Biochemist: The target is a VOC domain-containing protein, and the site mixes aromatic rings with polar and charged groups. How does a minibinder cover the rings without burying the polar groups unpartnered?

The target sequence is MKKVTGIGGVFFKCKDPKAMNEWYQKNLGIDAGQYGASFEWYEDAEGTKKGLTQWATFPDTSKYFDPSDKGFMINYRVENLEVLVGELKAGGVTILDAIETYDYGKFVHILDAEGNKIQLWEPID

The starting binder is GRRRRRRPYSPNGPISLSQFFFGAQNVFDIDDPSEFRDFHSYVSKSLKERGISPGSKTIVSEKLLDELADEFLDIYDNR

Folding the sequences together gives this model.
């Protein structure tokens, strides 16, 4: 079983998300609207299965990154979240919440060895 | 009660549901997991009623998603 299959998202704090989105659009061509930007890539060599990586800015006041004191959070795509969480628990990894299931995927948050918050995402569809 | 407003952006073309929901955390300042669960349930149910099967890659007009988010916030802020 693969654990991580790709990066599903890169999220970071800033003083003014709207102004920062405009900076990235002007200077690097990242077309970030109000719901961030989405980068498409192919999971397979044949180009038949697309993956998505989300890019989004958050205000400095966001609690989405708690309890990490870092200004960023990486989302990793996984194939089977329930199995992975069982293995992480057995290995003593800090798991911050219960697996939440939505129509677009299953999610859980963990801490790495230095307390960086990580979002694990099993996409649905 | 307190009302959270969507930022004033011009709608772009259709977006994926994953892009919408990841961005909605910021746009609507939803930091309570139960509130986000209710938000997702409202939007998902509304899409299903329109014959749209929600999934991470499902493409929906941003205008429709904005309208559904506004409807949820009106209901949530007035309960």
């Amino acid at each position: 079983m693969k654990k991580v299959t790709g990066i599903g998202g890169v999220f970071f704090k800033c003083k003014d998300p709207k102004a920062m989105n405009e900076w990235y659009q002007k200077n690097l061509g990242i077309d970030a609207g109000q719901y961030g930007a989405s980068f498409e890539w192919y999971e397979d060599a044949e180009g038949t299965k697309k993956g998505l990586t989300q890019w989004a800015t958050f205000p400095d006041t966001s609690k989405y990154f708690d309890p990490s004191d870092k200004g960023f959070m990486i989302n990793y795509r996984v194939e089977n979240l329930e199995v992975l969480v069982g293995e992480l628990k057995a290995g003593g990894v800090t798991i911050l919440d219960a697996i939440e299931t939505y129509d677009y995927g299953k999610f859980v948050h963990i801490l790495d060895a230095e307390g960086n918050k990580i979002q694990l995402w099993e996409p649905i569809d | 009660g307190r009302r959270r407003r969507r930022r004033p952006y011009s709608p772009n073309g259709p977006i994926s549901l994953s892009q919408f929901f990841f961005g909605a955390q910021n746009v609507f300042d939803i930091d309570d997991p139960s509130e986000f669960r209710d938000f997702h349930s409202y939007v998902s149910k509304s899409l299903k009623e329109r014959g749209i099967s929600p999934g991470s890659k499902t493409i929906v007009s941003e205008k429709l998603l904005d309208e559904l988010a506004d409807e949820f916030l009106d209901i949530y802020d007035n309960r």

Structural biologist: We can follow that through mutations of the binder. Every structure and binding verdict here is computed from a model, not measured.

Biochemist: Do F22->Y and R37->N reduce affinity for the target?

Structural biologist: Yes, predicted affinity decreases. Binder F22, in helix 1, sits among target F11, Q54, Y104, F107 and W121. Tyrosine adds a hydrogen bond to target N75 but loses Y104. In helix 2, N37 trades a salt bridge with target E100 for a hydrogen bond to Y102. Either change could be responsible.

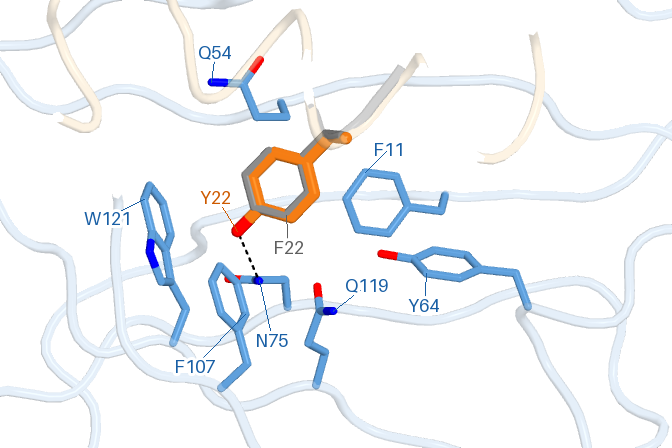
F22->Y near target F11, N75 and W121, with the old side chain gray, the new one orange and target residues blue. Throughout, dashed lines are the polar contacts of just the one model drawn; the text counts only contacts that most of the models share.

Biochemist: Is weaker binding predicted with F21->I, F22->R and Q25->L?

Structural biologist: Yes, far weaker binding is predicted. The model cannot place this binder reliably, so there are no new contacts to read. Putting a charge into the aromatic pocket around binder position 22 is a plausible cause, though the original contacts with target Y104 and Y64 are also at stake.

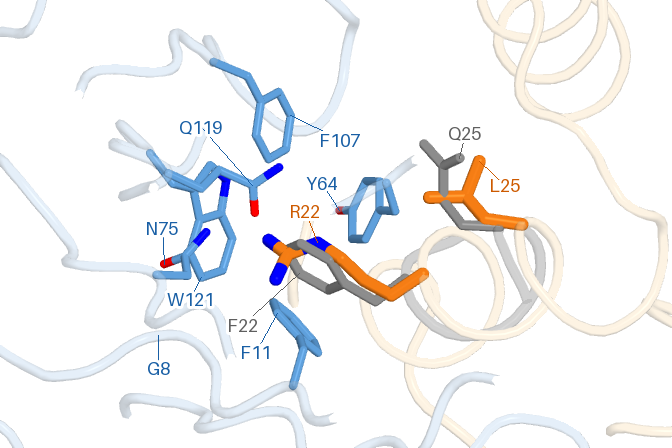
F22->R and Q25->L near target F11, Y64 and W121.

Biochemist: Suppose I say F36->M and K57->R impair recognition. True?

Structural biologist: Not true; predicted recognition stays steady. Binder M36 lets go of target Y102. In the loop, R57 still touches target D125 and reaches L52, but loses a backbone hydrogen bond to K50 and sits near its positive charge. We keep the starting design.

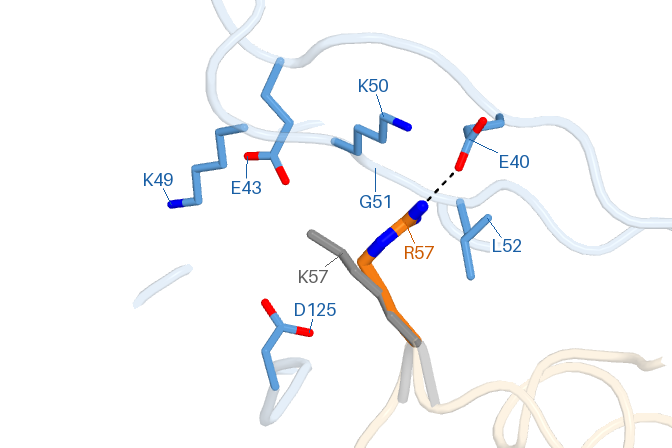
K57->R near target K50, L52 and D125.

Biochemist: Is P11->T with N26->A and P54->A an upgrade?

Structural biologist: Yes, a predicted upgrade, and it becomes the current lead. Binder A26 gives up a hydrogen bond to the target T57 backbone but stays against F58, where a methyl group may suffice. T11 grazes target G33 and Q34, A54 stays on D103, and binder D31 gains a hydrogen bond to the target K63 backbone. The credit can't be divided.

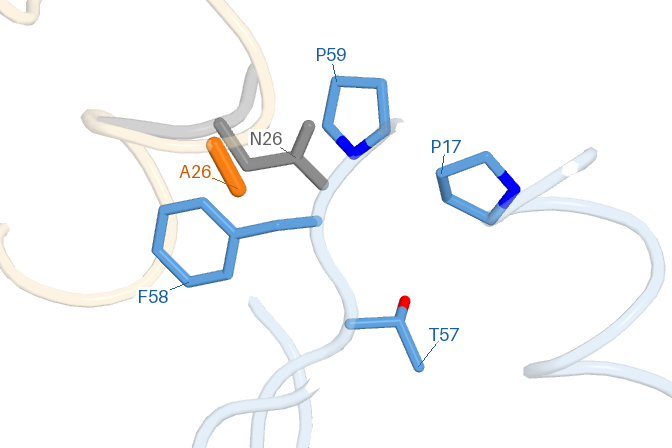
N26->A near target T57, F58 and P59.

Biochemist: So if I introduce F21->I and F22->V, does binding go down?

Structural biologist: Yes, it drops in the prediction. Binder I21 still meets target Y104, but V22, while touching F58, no longer reaches Y104, F107 or W121. I infer that valine is too short to fill the pocket.

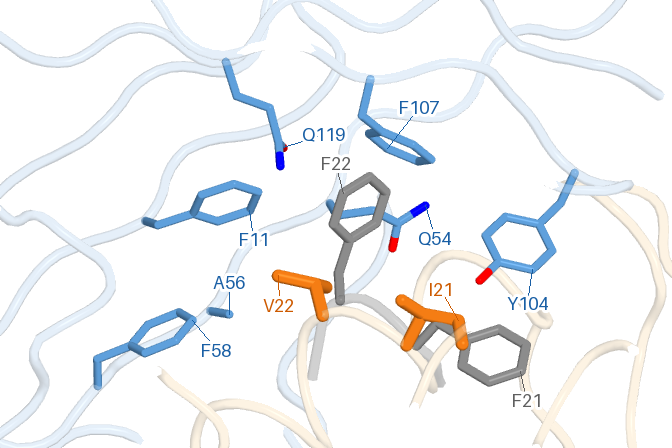
F22->V and F21->I near target F11, Y104 and F107.

Biochemist: Do Q25->S and R37->W reduce affinity?

Structural biologist: No, modelled affinity seems steady, and neither is kept. Binder S25 loses the hydrogen bond to target Y64 but touches both it and F58. W37 exchanges the salt bridge with target E100 for contact with T101 and Y102, so that charge pair looks replaceable.

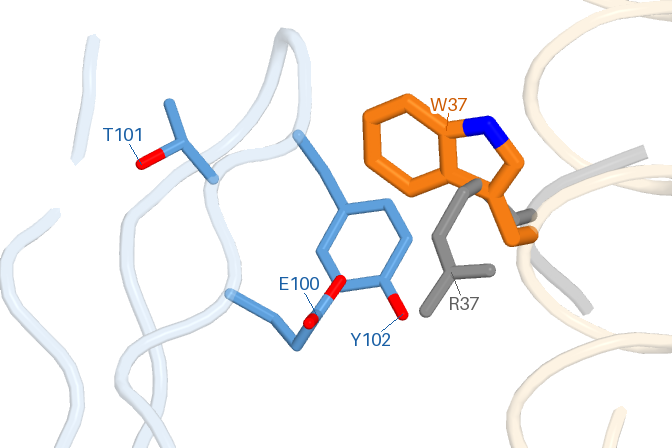
R37->W near target E100, T101 and Y102.

Biochemist: Is a variant with Y9->S, A26->I and G55->A expected to bind less well than the current lead?

Structural biologist: Yes, weaker binding is predicted. Binder I26 touches target F58 as alanine does, while D31 loses its hydrogen bond to target K63. S9 only brushes target Q34, and A55 loses glycine's light contacts around target I124. Crowding at 26 or an altered loop could each explain it.

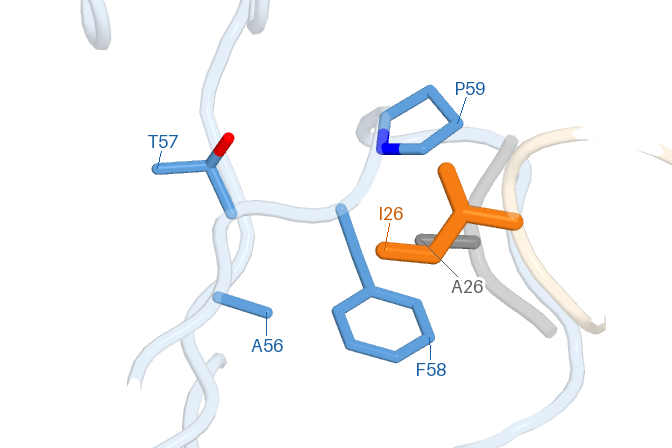
A26->I near target T57, F58 and P59.

Biochemist: Q19->I with Q25->I would impair recognition. True?

Structural biologist: Not true; computed recognition is about the same, so the lead stands. Binder I19 gives up Q54 and the G36 backbone hydrogen bond on the target, lying against Y35 and S38. I25 rests on target F58 and Y64. Nonpolar contact may offset the lost hydrogen bonds.

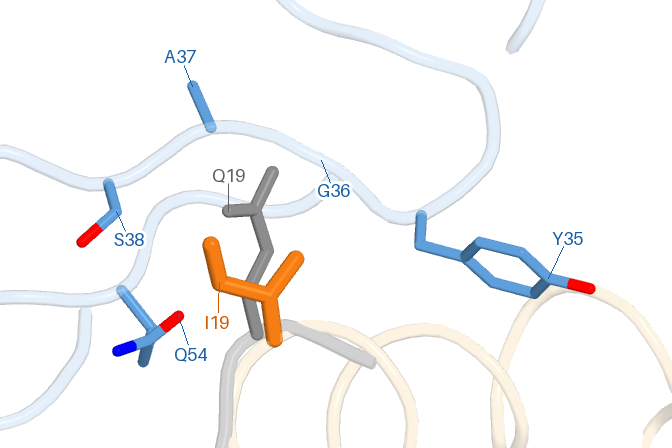
Q19->I near target Y35, G36 and S38.

Biochemist: Is F22->Y with A26->L an upgrade over the current lead?

Structural biologist: No, it's a large predicted downgrade, with no dependable bound structure. Both mutations enlarge side chains on the same face of binder helix 1, one in the pocket and one against target F58. Crowding is my inference, and it fits the earlier setbacks involving Y22 and I26.

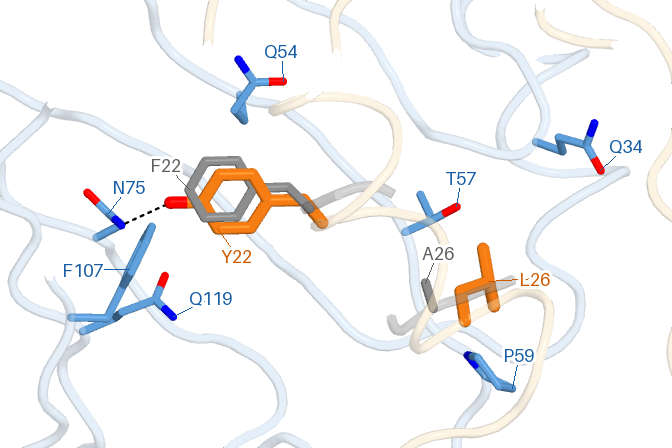
F22->Y and A26->L near target Q54, T57 and F107.

Biochemist: If I introduce F22->M and F28->Y, does binding go down?

Structural biologist: No, predicted binding goes up, and this is now the current lead. Flexible, nonpolar binder M22 keeps target F11, Q54, F107 and W121, though not Y104. Y28 stays against target Y35 and adds a hydrogen bond to it. Either could supply the gain.

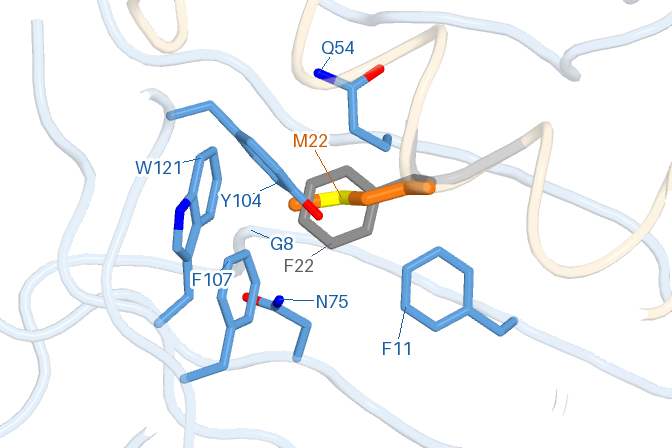
F22->M near target F11, F107 and W121.

Biochemist: Do R5->S and K57->P reduce affinity?

Structural biologist: Yes, computed affinity decreases. Binder position 5 has no lasting target contact either way. K57 has a salt bridge to target D125 and a hydrogen bond to the K50 backbone, whereas proline holds nothing. Its rigid ring may also reshape the loop, making it the likelier cause.

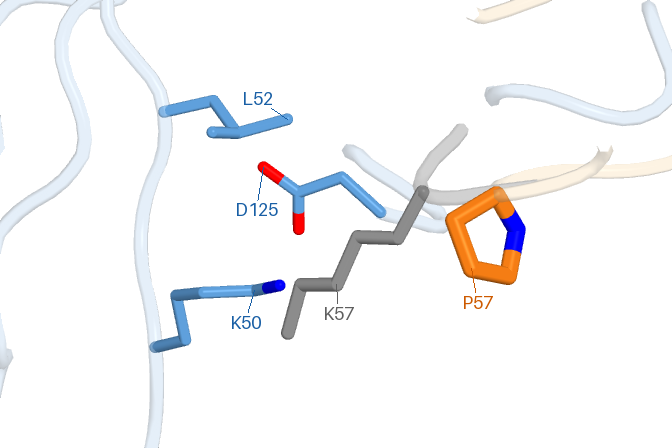
K57->P near target K50, L52 and D125.

Biochemist: Is weaker binding predicted with A24->V and D31->W?

Structural biologist: No, comparable binding is predicted, and we carry neither forward. Binder V24 meets target Y35 more fully. W31 lies against target K63 and Y64 but forfeits aspartate's hydrogen bond to the K63 backbone. The added bulk brings no evident net benefit.

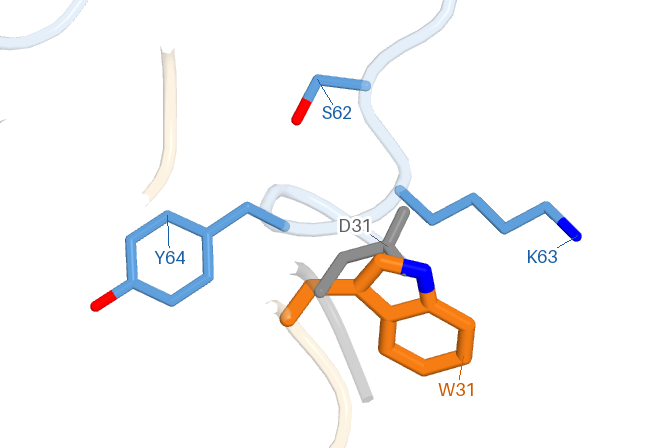
D31->W near target K63 and Y64.

Biochemist: L17->I with Q25->P would impair recognition. True?

Structural biologist: Not true; predicted recognition improves, giving a new current lead. Binder I17 reaches target Y104, which leucine doesn't hold, and S18 gains target Q54. P25 keeps glutamine's partners, target F58 and Y64. Proline often disrupts helices, but its ring may suit these aromatics. This step doesn't separate the mutations.

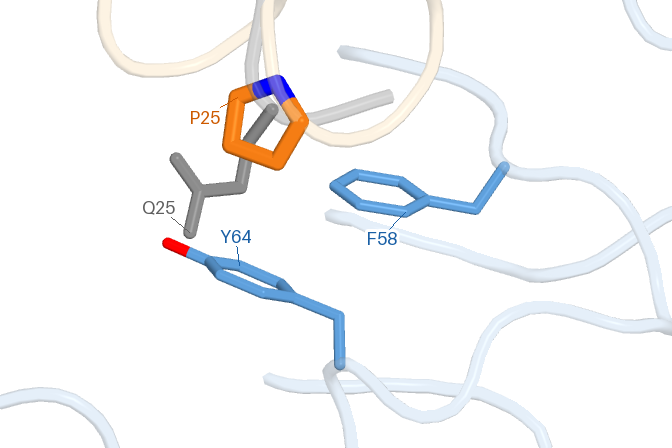
Q25->P near target F58 and Y64.

Biochemist: Are S46->Y and K57->L an upgrade?

Structural biologist: No, the model calls it a sideways move, so the lead stands. Binder position 46 stays off the target. L57 loses lysine's salt bridge and hydrogen bond yet remains against target L52 and D125. Given the proline result, keeping contact here seems to matter more than charge.

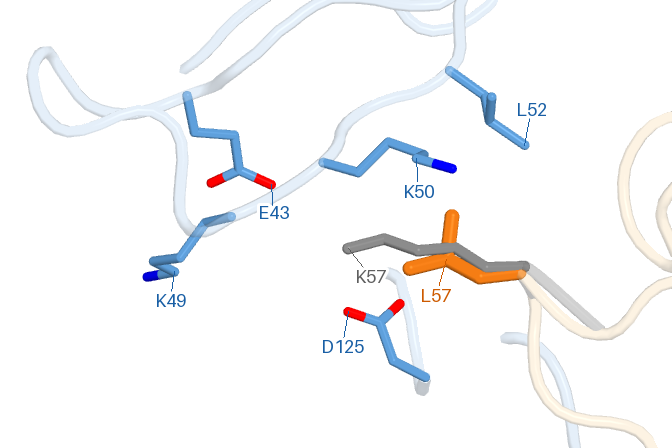
K57->L near target K50, L52 and D125.

Biochemist: And if I introduce G55->K, K57->L and D66->S, does binding go down?

Structural biologist: No, predicted binding holds steady, and the lead is unchanged. Binder L57 behaves as before, K55 settles against target I124 and D125, and A54 gains a backbone hydrogen bond to target Y104. Those gains may balance helix 3, where S66 loses aspartate's hydrogen bonds to target Q34 and Y35.

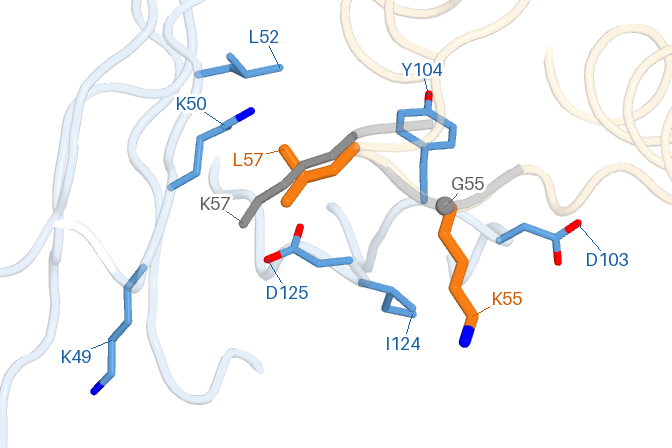
K57->L and G55->K near target L52, I124 and D125.

Biochemist: Do Y9->K, M22->F and L73->F reduce affinity?

Structural biologist: No, modelled affinity seems steady, and none is kept. Binder K9 loses tyrosine's contacts with target K18, N21, G33 and Q34, and position 73 stays off the target. F22 regains target Y104 alongside methionine's partners. Phenylalanine thus still appears to suit the pocket, though a gain there could mask a loss at 9.

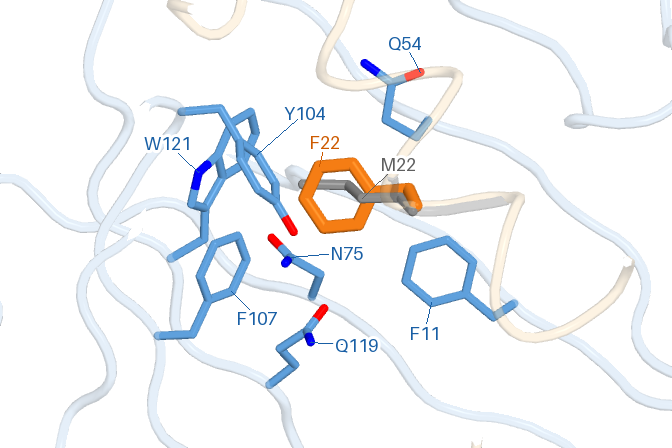
M22->F near target F11, Y104 and W121.

Biochemist: Which design comes out best overall?

Structural biologist: The one carrying P11->T, L17->I, F22->M, Q25->P, N26->A, F28->Y and P54->A. It has a confidently modelled interface and is predicted to bind far better than the start.

Its sequence is GRRRRRRPYSTNGPISISQFFMGAPAVYDIDDPSEFRDFHSYVSKSLKERGISAGSKTIVSEKLLDELADEFLDIYDNR

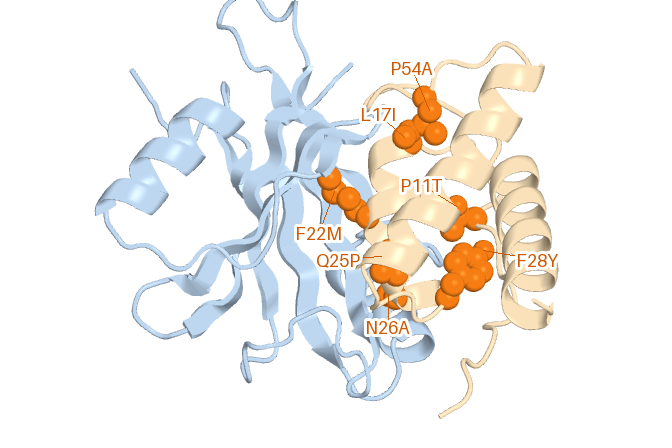
The whole final complex, with the target pale blue, the binder pale orange and side chains that differ from the start as orange spheres.

Biochemist: What does this target want from a binder?

Structural biologist: The predictions favor an interface centered on binder helix 1. Position 22 wants a sizeable nonpolar side chain, methionine or phenylalanine, among target F11, F107 and W121. Position 26 favors alanine against target F58, and 25 accepts several uncharged residues beside Y64, with proline in the best design. That design also sets binder I17 and F21 against target Y104, and surrounds target Y35 with binder F20, V27 and a hydrogen-bonding Y28.

Further out, binder H40 and S44 in helix 2 hydrogen-bond to target D103 in the best design, but are never mutated. Binder 57 needs a side chain that reaches target D125, and lysine, arginine and leucine all serve. The predictions argue against tyrosine, arginine or valine at 22, bulky residues at 26 and proline at 57, bearing in mind that each comes paired with other mutations.